Designing a minibinder for a Dyella Hpt domain-containing protein

How can one small protein complement a surface that mixes greasy side chains with charged ones, and helices with loops? It must cover the nonpolar groups while leaving the polar ones either a partner or access to water. That is the problem posed by this site on an Hpt domain-containing protein from Dyella, whose sequence here may be a single domain. Every structure and outcome below is computed, and none is measured.

Target sequence: MVTSQHPSIASDSYAATGKPAMTIRLSGKDRHILVESISRDLESIDGALRRHDQSGLLECIHSLKGALFIVGEHSAANDCGMAEQGVQTGGLDKCERDIEYLKSSLRRLLQRYTENS

Starting binder: MPFSGELAKIKSPELKAFLKSILSNEIKLTEEEIEEAIEEEENTESEEEKEEIRKEIEYLIEYLEMLKEAYEDLSQ

Here is the predicted structure of the unmutated complex.
Amino acid sequence: MVTSQHPSIASDSYAATGKPAMTIRLSGKDRHILVESISRDLESIDGALRRHDQSGLLECIHSLKGALFIVGEHSAANDCGMAEQGVQTGGLDKCERDIEYLKSSLRRLLQRYTENS
Amino acid sequence: MPFSGELAKIKSPELKAFLKSILSNEIKLTEEEIEEAIEEEENTESEEEKEEIRKEIEYLIEYLEMLKEAYEDLSQ
């Protein structure tokens, strides 16, 4: 008899690096807190762009990246990383496409959380 | 090292506290799963099934270590 008590061991147990993947399942309360946090971060991204505040933008994206990684939203966390790199290498003048892509990813994530609540 | 100070750079104390809270709960649940798996392995007679449970335990220990590293990185 084969018994597994952790449902993700067979399907997505390990990330590409050979380490276990973050697979934390969020409670409804924690999901709500995350939804509010991501919504505020979308506003903060727009605000930083309007102020031409590159360091503020990078701080916001970095905080998002860390949070999304911990909660197991690895695709969105990767999109944060790509946007962060785009801002660092090209500055605010050349980051619009990367930021728009990230914002689209975050909006889709928020929609999923809202539909599943 | 997946965390190497990345999480320490998060500035919001409120966000850090939230992330540490969900990590703490997952650490507790994972520790309980390890205890249950050890007991299951001891109560299983088939050597083939025991080996599958040992692999589960090894995964859970690695997962637990990753959770603790994230918690520590958030704590500086």
């Amino acid at each position: 008899m084969v018994t597994s008590q952790h449902p993700s061991i067979a399907s997505d147990s390990y990330a590409a690096t050979g380490k276990p993947a973050m697979t934390i399942r969020l409670s409804g309360k924690d999901r709500h807190i995350l939804v509010e946090s991501i919504s505020r971060d979308l506003e903060s991204i727009d605000g930083a762009l309007r102020r031409h505040d590159q360091s503020g933008l990078l701080e916001c994206i970095h905080s998002l990246k860390g949070a999304l990684f911990i909660v197991g939203e690895h695709s969105a966390a990767n999109d944060c990383g790509m946007a962060e790199q785009g801002v660092q290498t090209g500055g605010l003048d050349k980051c619009e496409r990367d930021i728009e892509y990230l914002k689209s990813s975050l909006r889709r994530l928020l929609q999923r959380y809202t539909e599943n609540s | 090292m997946p965390f190497s100070g990345e999480l320490a750079k998060i500035k919001s104390p409120e966000l850090k506290a939230f992330l540490k809270s969900i990590l703490s709960n997952e650490i507790k649940l994972t520790e309980e799963e390890i205890e249950e798996a050890i007991e299951e392995e001891e109560n299983t007679e088939s050597e083939e099934e025991k080996e599958e449970i040992r692999k589960e335990i090894e995964y859970l220990i690695e997962y637990l270590e990753m959770l603790k590293e994230a918690y520590e990185d958030l704590s500086q």

The 76-residue binder meets the site with an N-terminal loop and two helices. Each variant is made from the best design so far and compared with it. Target residues are always labelled as such, and all others belong to the binder.

What happens with I22->H in helix 1 and L60->T in helix 2?

Prediction: A large loss is expected. I22 lies against target L26 and D30, while L60 has no lasting target contact. The variant cannot be placed on the target with confidence, so its contacts are unknown. Both swaps replace hydrophobic side chains with more polar ones, which could weaken the interface or the fold.

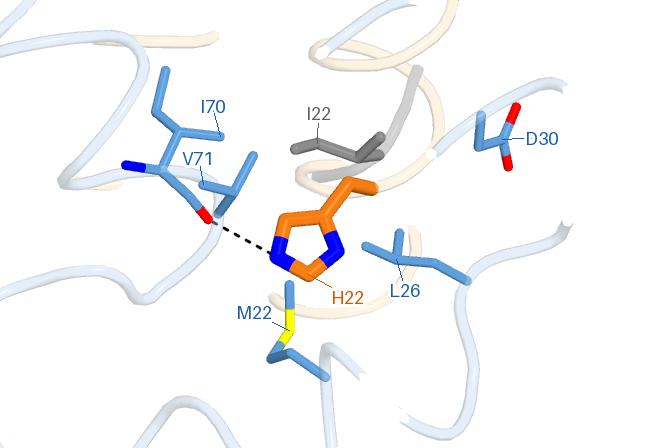
I22->H near target L26, D30 and I70, with the old side chain gray, the new one orange and target residues blue, as in all the close-ups. These views use one predicted model apiece and draw its polar contacts as dashes; the text follows the consensus of the predictions, so the two can differ.

How do L7->T in the loop and E36->R in helix 1 fare?

Prediction: Predicted affinity falls. L7 covers target G66 and I70, but the shorter threonine reaches only I70, and E6 loses its backbone hydrogen bond to target H62. Position 36 stays off the target. Poorer nonpolar coverage is a plausible cause, though the charge reversal may contribute.

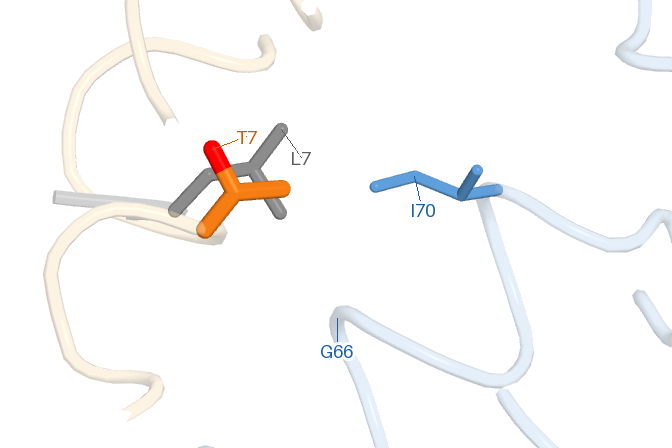
L7->T beside target G66 and I70.

What does I10->Y do in the loop?

Prediction: It is computed to be strongly unfavorable. I10 rests on target S63, and tyrosine adds target E59. K11 exchanges its packing on target E59 for a hydrogen bond to the backbone of target S63, while E6 loses its backbone bond to target H62. These mixed changes do not clearly explain so large a loss.

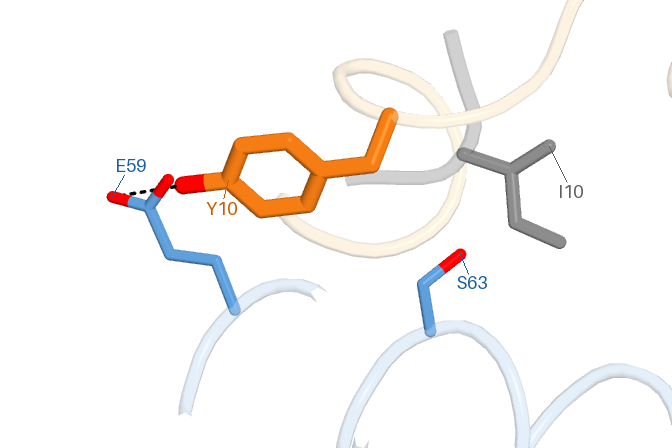
I10->Y by target E59 and S63, with the old binder laid onto the new pose.

What about E33->Q in helix 1 with E56->I in helix 2?

Prediction: The pair is expected to hurt badly. E33 only grazes target Q5 and H6, and glutamine grazes H6 alone. E56 sits against target I9, which isoleucine hardly reaches despite being nonpolar. L67 also loses target I24. Two negative charges disappear together, so neither swap can be singled out.

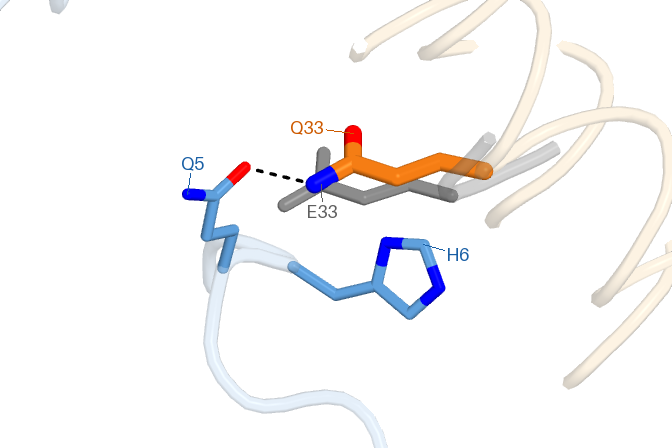
E33->Q near target Q5 and H6.

How does the binder respond to E33->D in helix 1 and E62->A in helix 2?

Prediction: This is a predicted gain, and both swaps are carried forward. Aspartate turns a marginal position into a salt bridge with target R25. Alanine keeps the contact that E62 makes with target P20, suggesting that this nonpolar ring needs no charged neighbor. Y63 also gains a hydrogen bond to the backbone of target T23. Either swap could account for the gain.

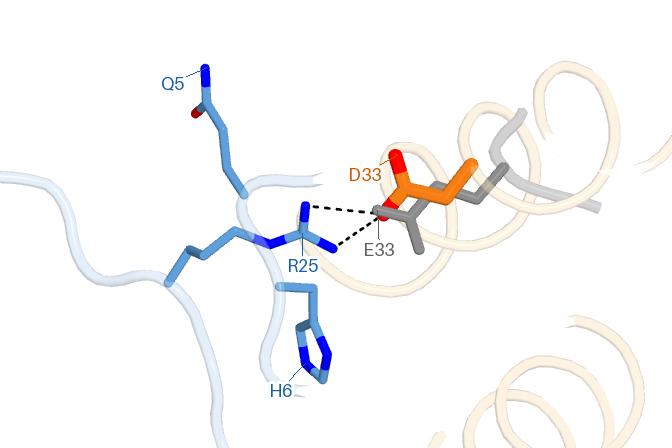
E33->D with target Q5, H6 and R25.

Does K9->T in the loop matter?

Prediction: Predicted affinity is essentially unchanged, so K9 stays. Lysine leans on target H62, whereas threonine's hydroxyl forms a hydrogen bond with it. An exposed bond like this may do little more than replace one with water.

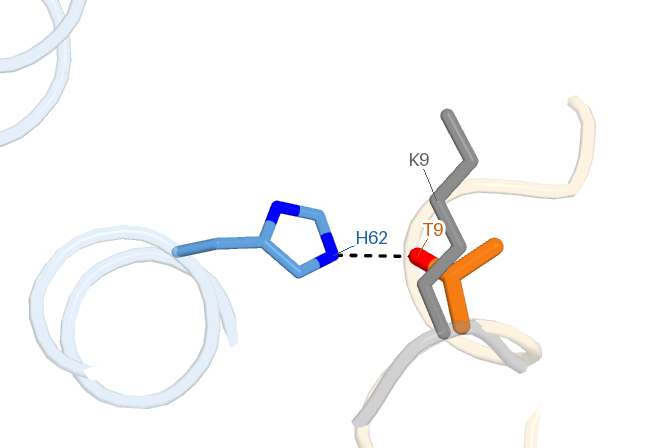
K9->T next to target H62.

What follows from I10->A in the loop and M66->Y in helix 2?

Prediction: A large predicted loss follows, and the binder shifts. Alanine all but loses target S63. M66 lies over target P20, A21 and M22, but tyrosine leaves that patch and bonds to the backbone of target F69. One hydrogen bond probably cannot repay the packing lost at the two positions.

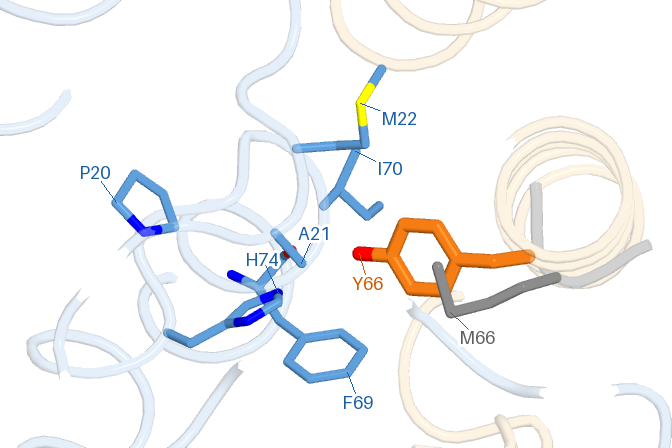
M66->Y among target P20, A21, M22 and F69.

What is the effect of T30->E in helix 1 with Y63->F in helix 2?

Prediction: Together they are computed to be unfavorable. T30 just brushes target R25, while glutamate forms a salt bridge with it and a hydrogen bond to target H6. Phenylalanine keeps contact with target H6 and P20 and adds M22 and T23, but lacks the hydroxyl to bond with the backbone of target T23. That bond may be worth more than the additions, although neither swap is tested alone.

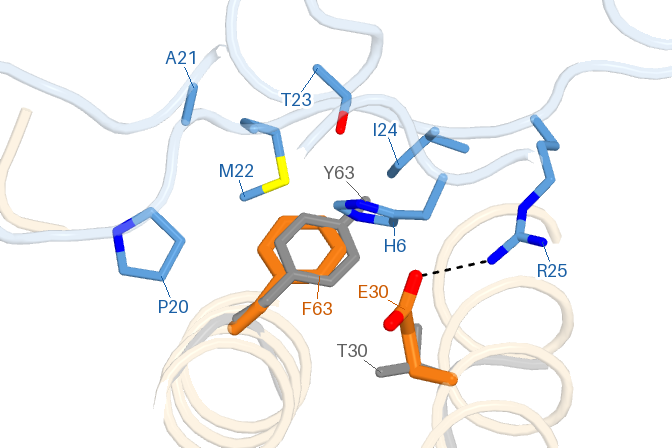
Y63->F and T30->E near target H6, P20, M22, T23 and R25.

Where do F18->W in helix 1 and M66->L in helix 2 lead?

Prediction: Predicted affinity rises, and both join the best design so far. Tryptophan retains phenylalanine's contacts with target D30 and I33, extends to target L34, and can donate a hydrogen bond from its ring NH to target D30. It thus suits a patch where an acid borders greasy residues. Leucine preserves methionine's contacts with target P20, A21 and M22. The new contacts point toward W18, but the two effects are not separated.

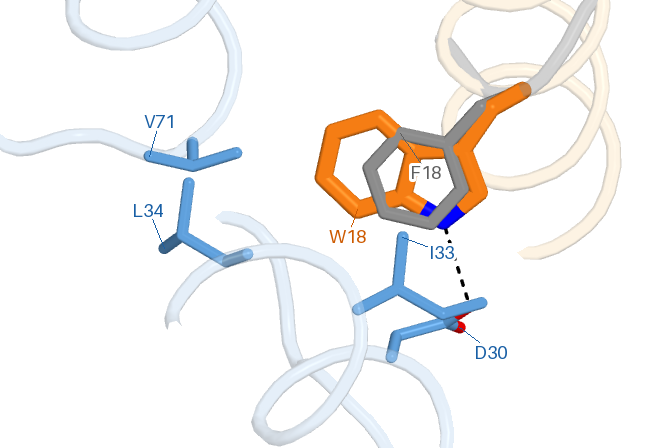
F18->W against target D30, I33 and L34.

How about L15->P in helix 1 and E56->D in helix 2?

Prediction: Expect a large loss. L15 rests on target S63, which proline scarcely touches. Position 56 stays peripheral, skimming target M1 before the swap and target H6 and A10 after it. Proline lacks a backbone NH and may distort the helix, while aspartate also suits helices less well than glutamate.

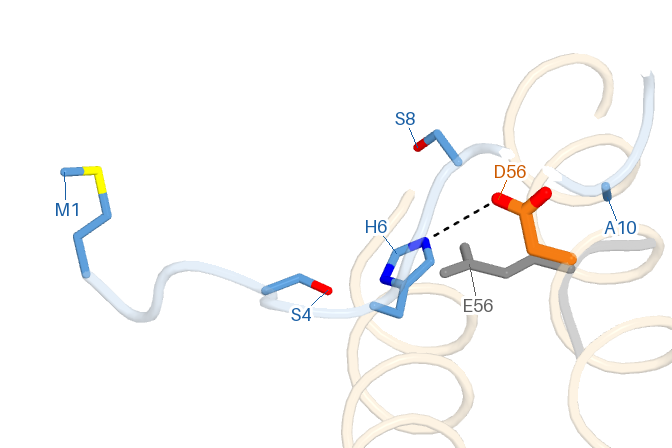
E56->D near target M1, H6 and A10.

What comes of I27->M in helix 1?

Prediction: The swap is computed to be about neutral and is not kept. Neither side chain makes lasting contact with the target, and both are hydrophobic, which probably explains the indifference.

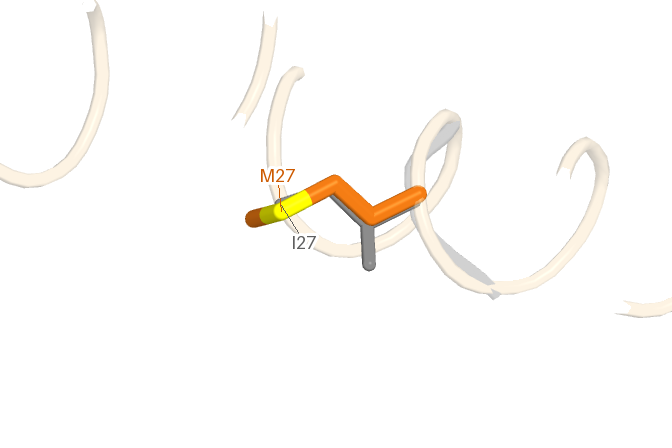
I27->M, with no target residue close enough to draw.

What if helix 1 takes L23->Q and E26->H?

Prediction: Predicted affinity falls sharply, and the binder moves. L23 spans target I24 and I70, but polar glutamine keeps only I70. E26 holds target R25 by a salt bridge and a bond to its backbone. Histidine gives up both, bonding to the backbone of target M22 instead, and D33 loses its salt bridge too. Weaker nonpolar packing and lost charge pairing may both contribute.

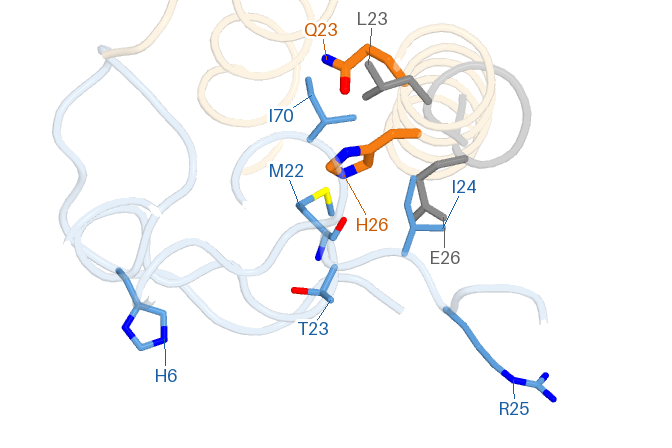
E26->H and L23->Q by target M22, I24, R25 and I70.

How does K9->Y in the loop compare?

Prediction: It is expected to hurt. Lysine now only brushes target H62, whereas tyrosine settles against it. The extra contact does not explain the loss, and since uncharged threonine was tolerated earlier, losing the charge is unlikely to be the whole reason.

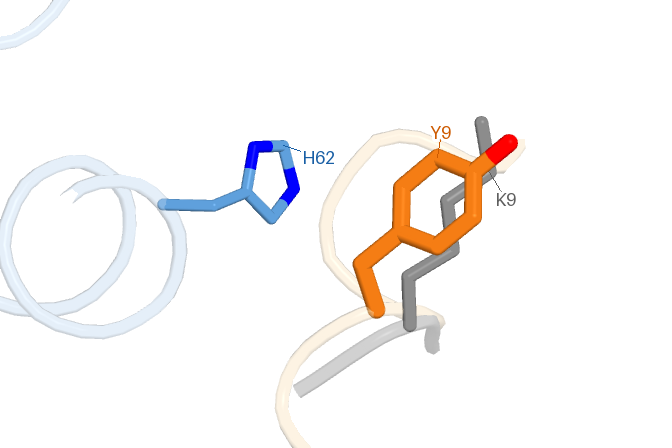
K9->Y beside target H62.

What do W18->M and E36->R do in helix 1?

Prediction: They are computed to be highly unfavorable. Methionine still meets target D30 and I33, but loses both the hydrogen bond to D30 and the reach to target L34. Position 36 again makes no lasting contact. This fits a role for the tryptophan ring, although R36 appears in an earlier predicted loss and may share the blame.

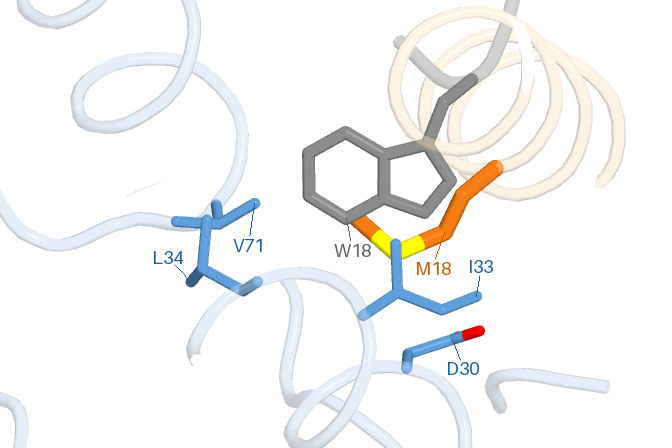
W18->M with target D30, I33 and L34.

What does I53->V change in helix 2?

Prediction: No appreciable gain or loss is predicted, and I53 remains. Neither residue holds a contact with the target, so trimming one methylene group probably leaves the interface undisturbed.

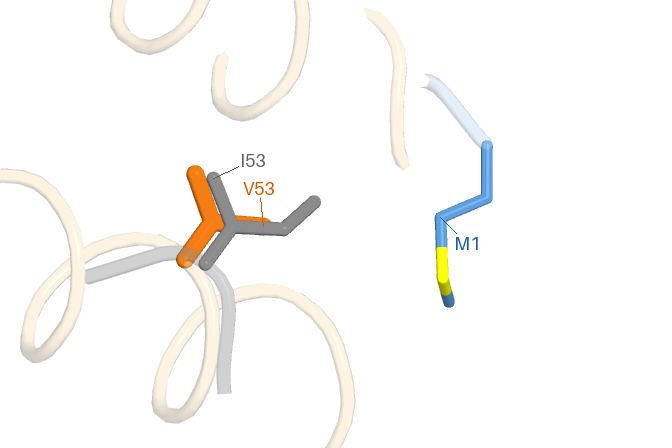
I53->V near target M1.

And I10->Y in the loop, on the present design?

Prediction: This time the swap is expected to help, and it is kept. Tyrosine trades isoleucine's contact with target S63 for E59 and H62, polar residues that could suit a ring tipped with a hydroxyl. K11 again bonds to the backbone of target S63, but E6 now keeps its backbone bond to target H62 and adds another hydrogen bond there. That difference may explain the reversal, suggesting that the swap's value depends on the rest of the binder.

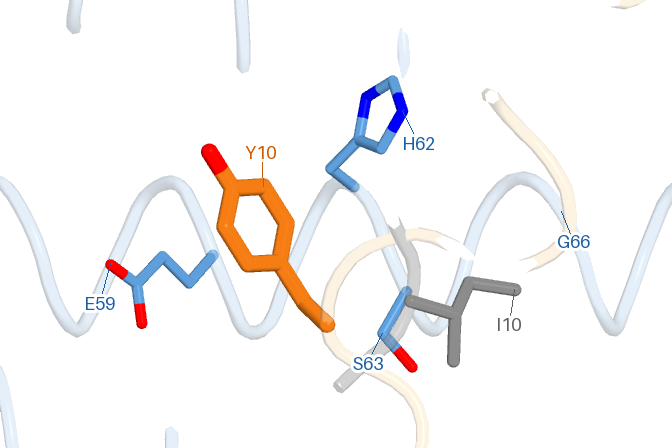
I10->Y among target E59, H62, S63 and G66.

What results from L19->A and L23->R in helix 1?

Prediction: The result is a large predicted loss, with the binder repositioned. L19 covers target A67 and I70, and alanine keeps only I70. L23 covers target M22, I24 and I70, whereas arginine packs against I24 alone and bonds to the backbone of target F69 and I70. E6 also lets go of target H62. The new bonds seem a poor exchange for hydrophobic coverage.

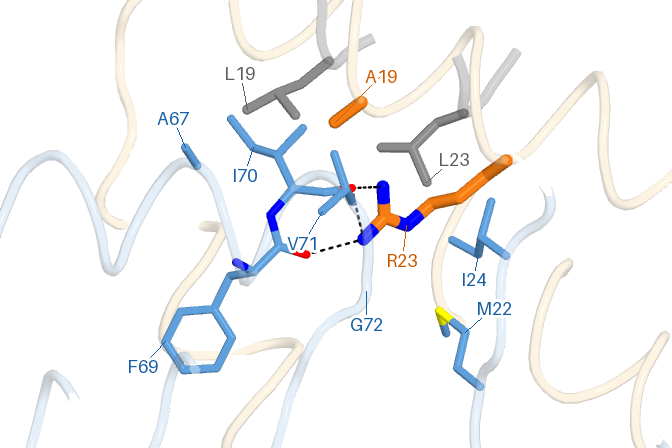
L23->R and L19->A near target M22, I24, A67, F69 and I70.

Which design is best overall?

It combines I10->Y, F18->W, E33->D, E62->A and M66->L. Its predicted affinity is far above that of the start, and its interface is modelled with confidence.

Final binder: MPFSGELAKYKSPELKAWLKSILSNEIKLTEEDIEEAIEEEENTESEEEKEEIRKEIEYLIAYLELLKEAYEDLSQ

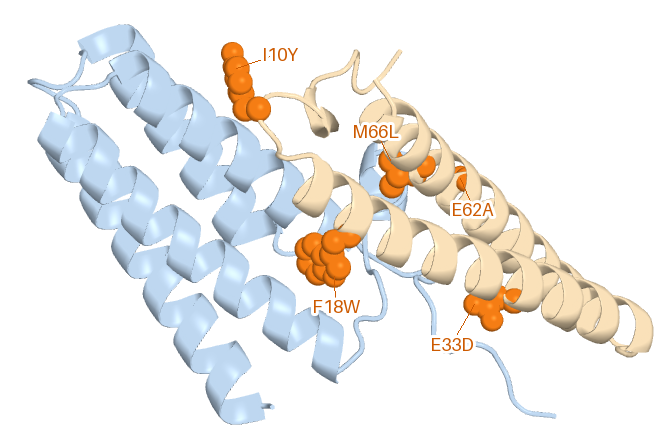
The final complex, with the target pale blue, the binder pale orange and side chains that differ from the start shown as orange spheres.

What does this target want from a binder?

The predictions favor a hydrophobic center, with L7, L19, I22, L23, L66 and L67 covering target P20, M22, I24, L26, A67 and I70. Around it they favor rings that both pack and hydrogen bond: W18 at target D30, I33 and L34, and Y63 at target P20 and T23. Acidic residues at 26 and 33 pair with target R25, and alanine suffices at 62. In the loop, Y10 is favored in the design where E6 keeps its hold on target H62.

The predictions argue against small or polar replacements in the center, proline at 15 and tyrosine at 9 or 66, though most of that evidence comes from paired swaps. Conservative changes at 27 and 53 appear neutral, and a new hydrogen bond or salt bridge does not by itself ensure a predicted gain.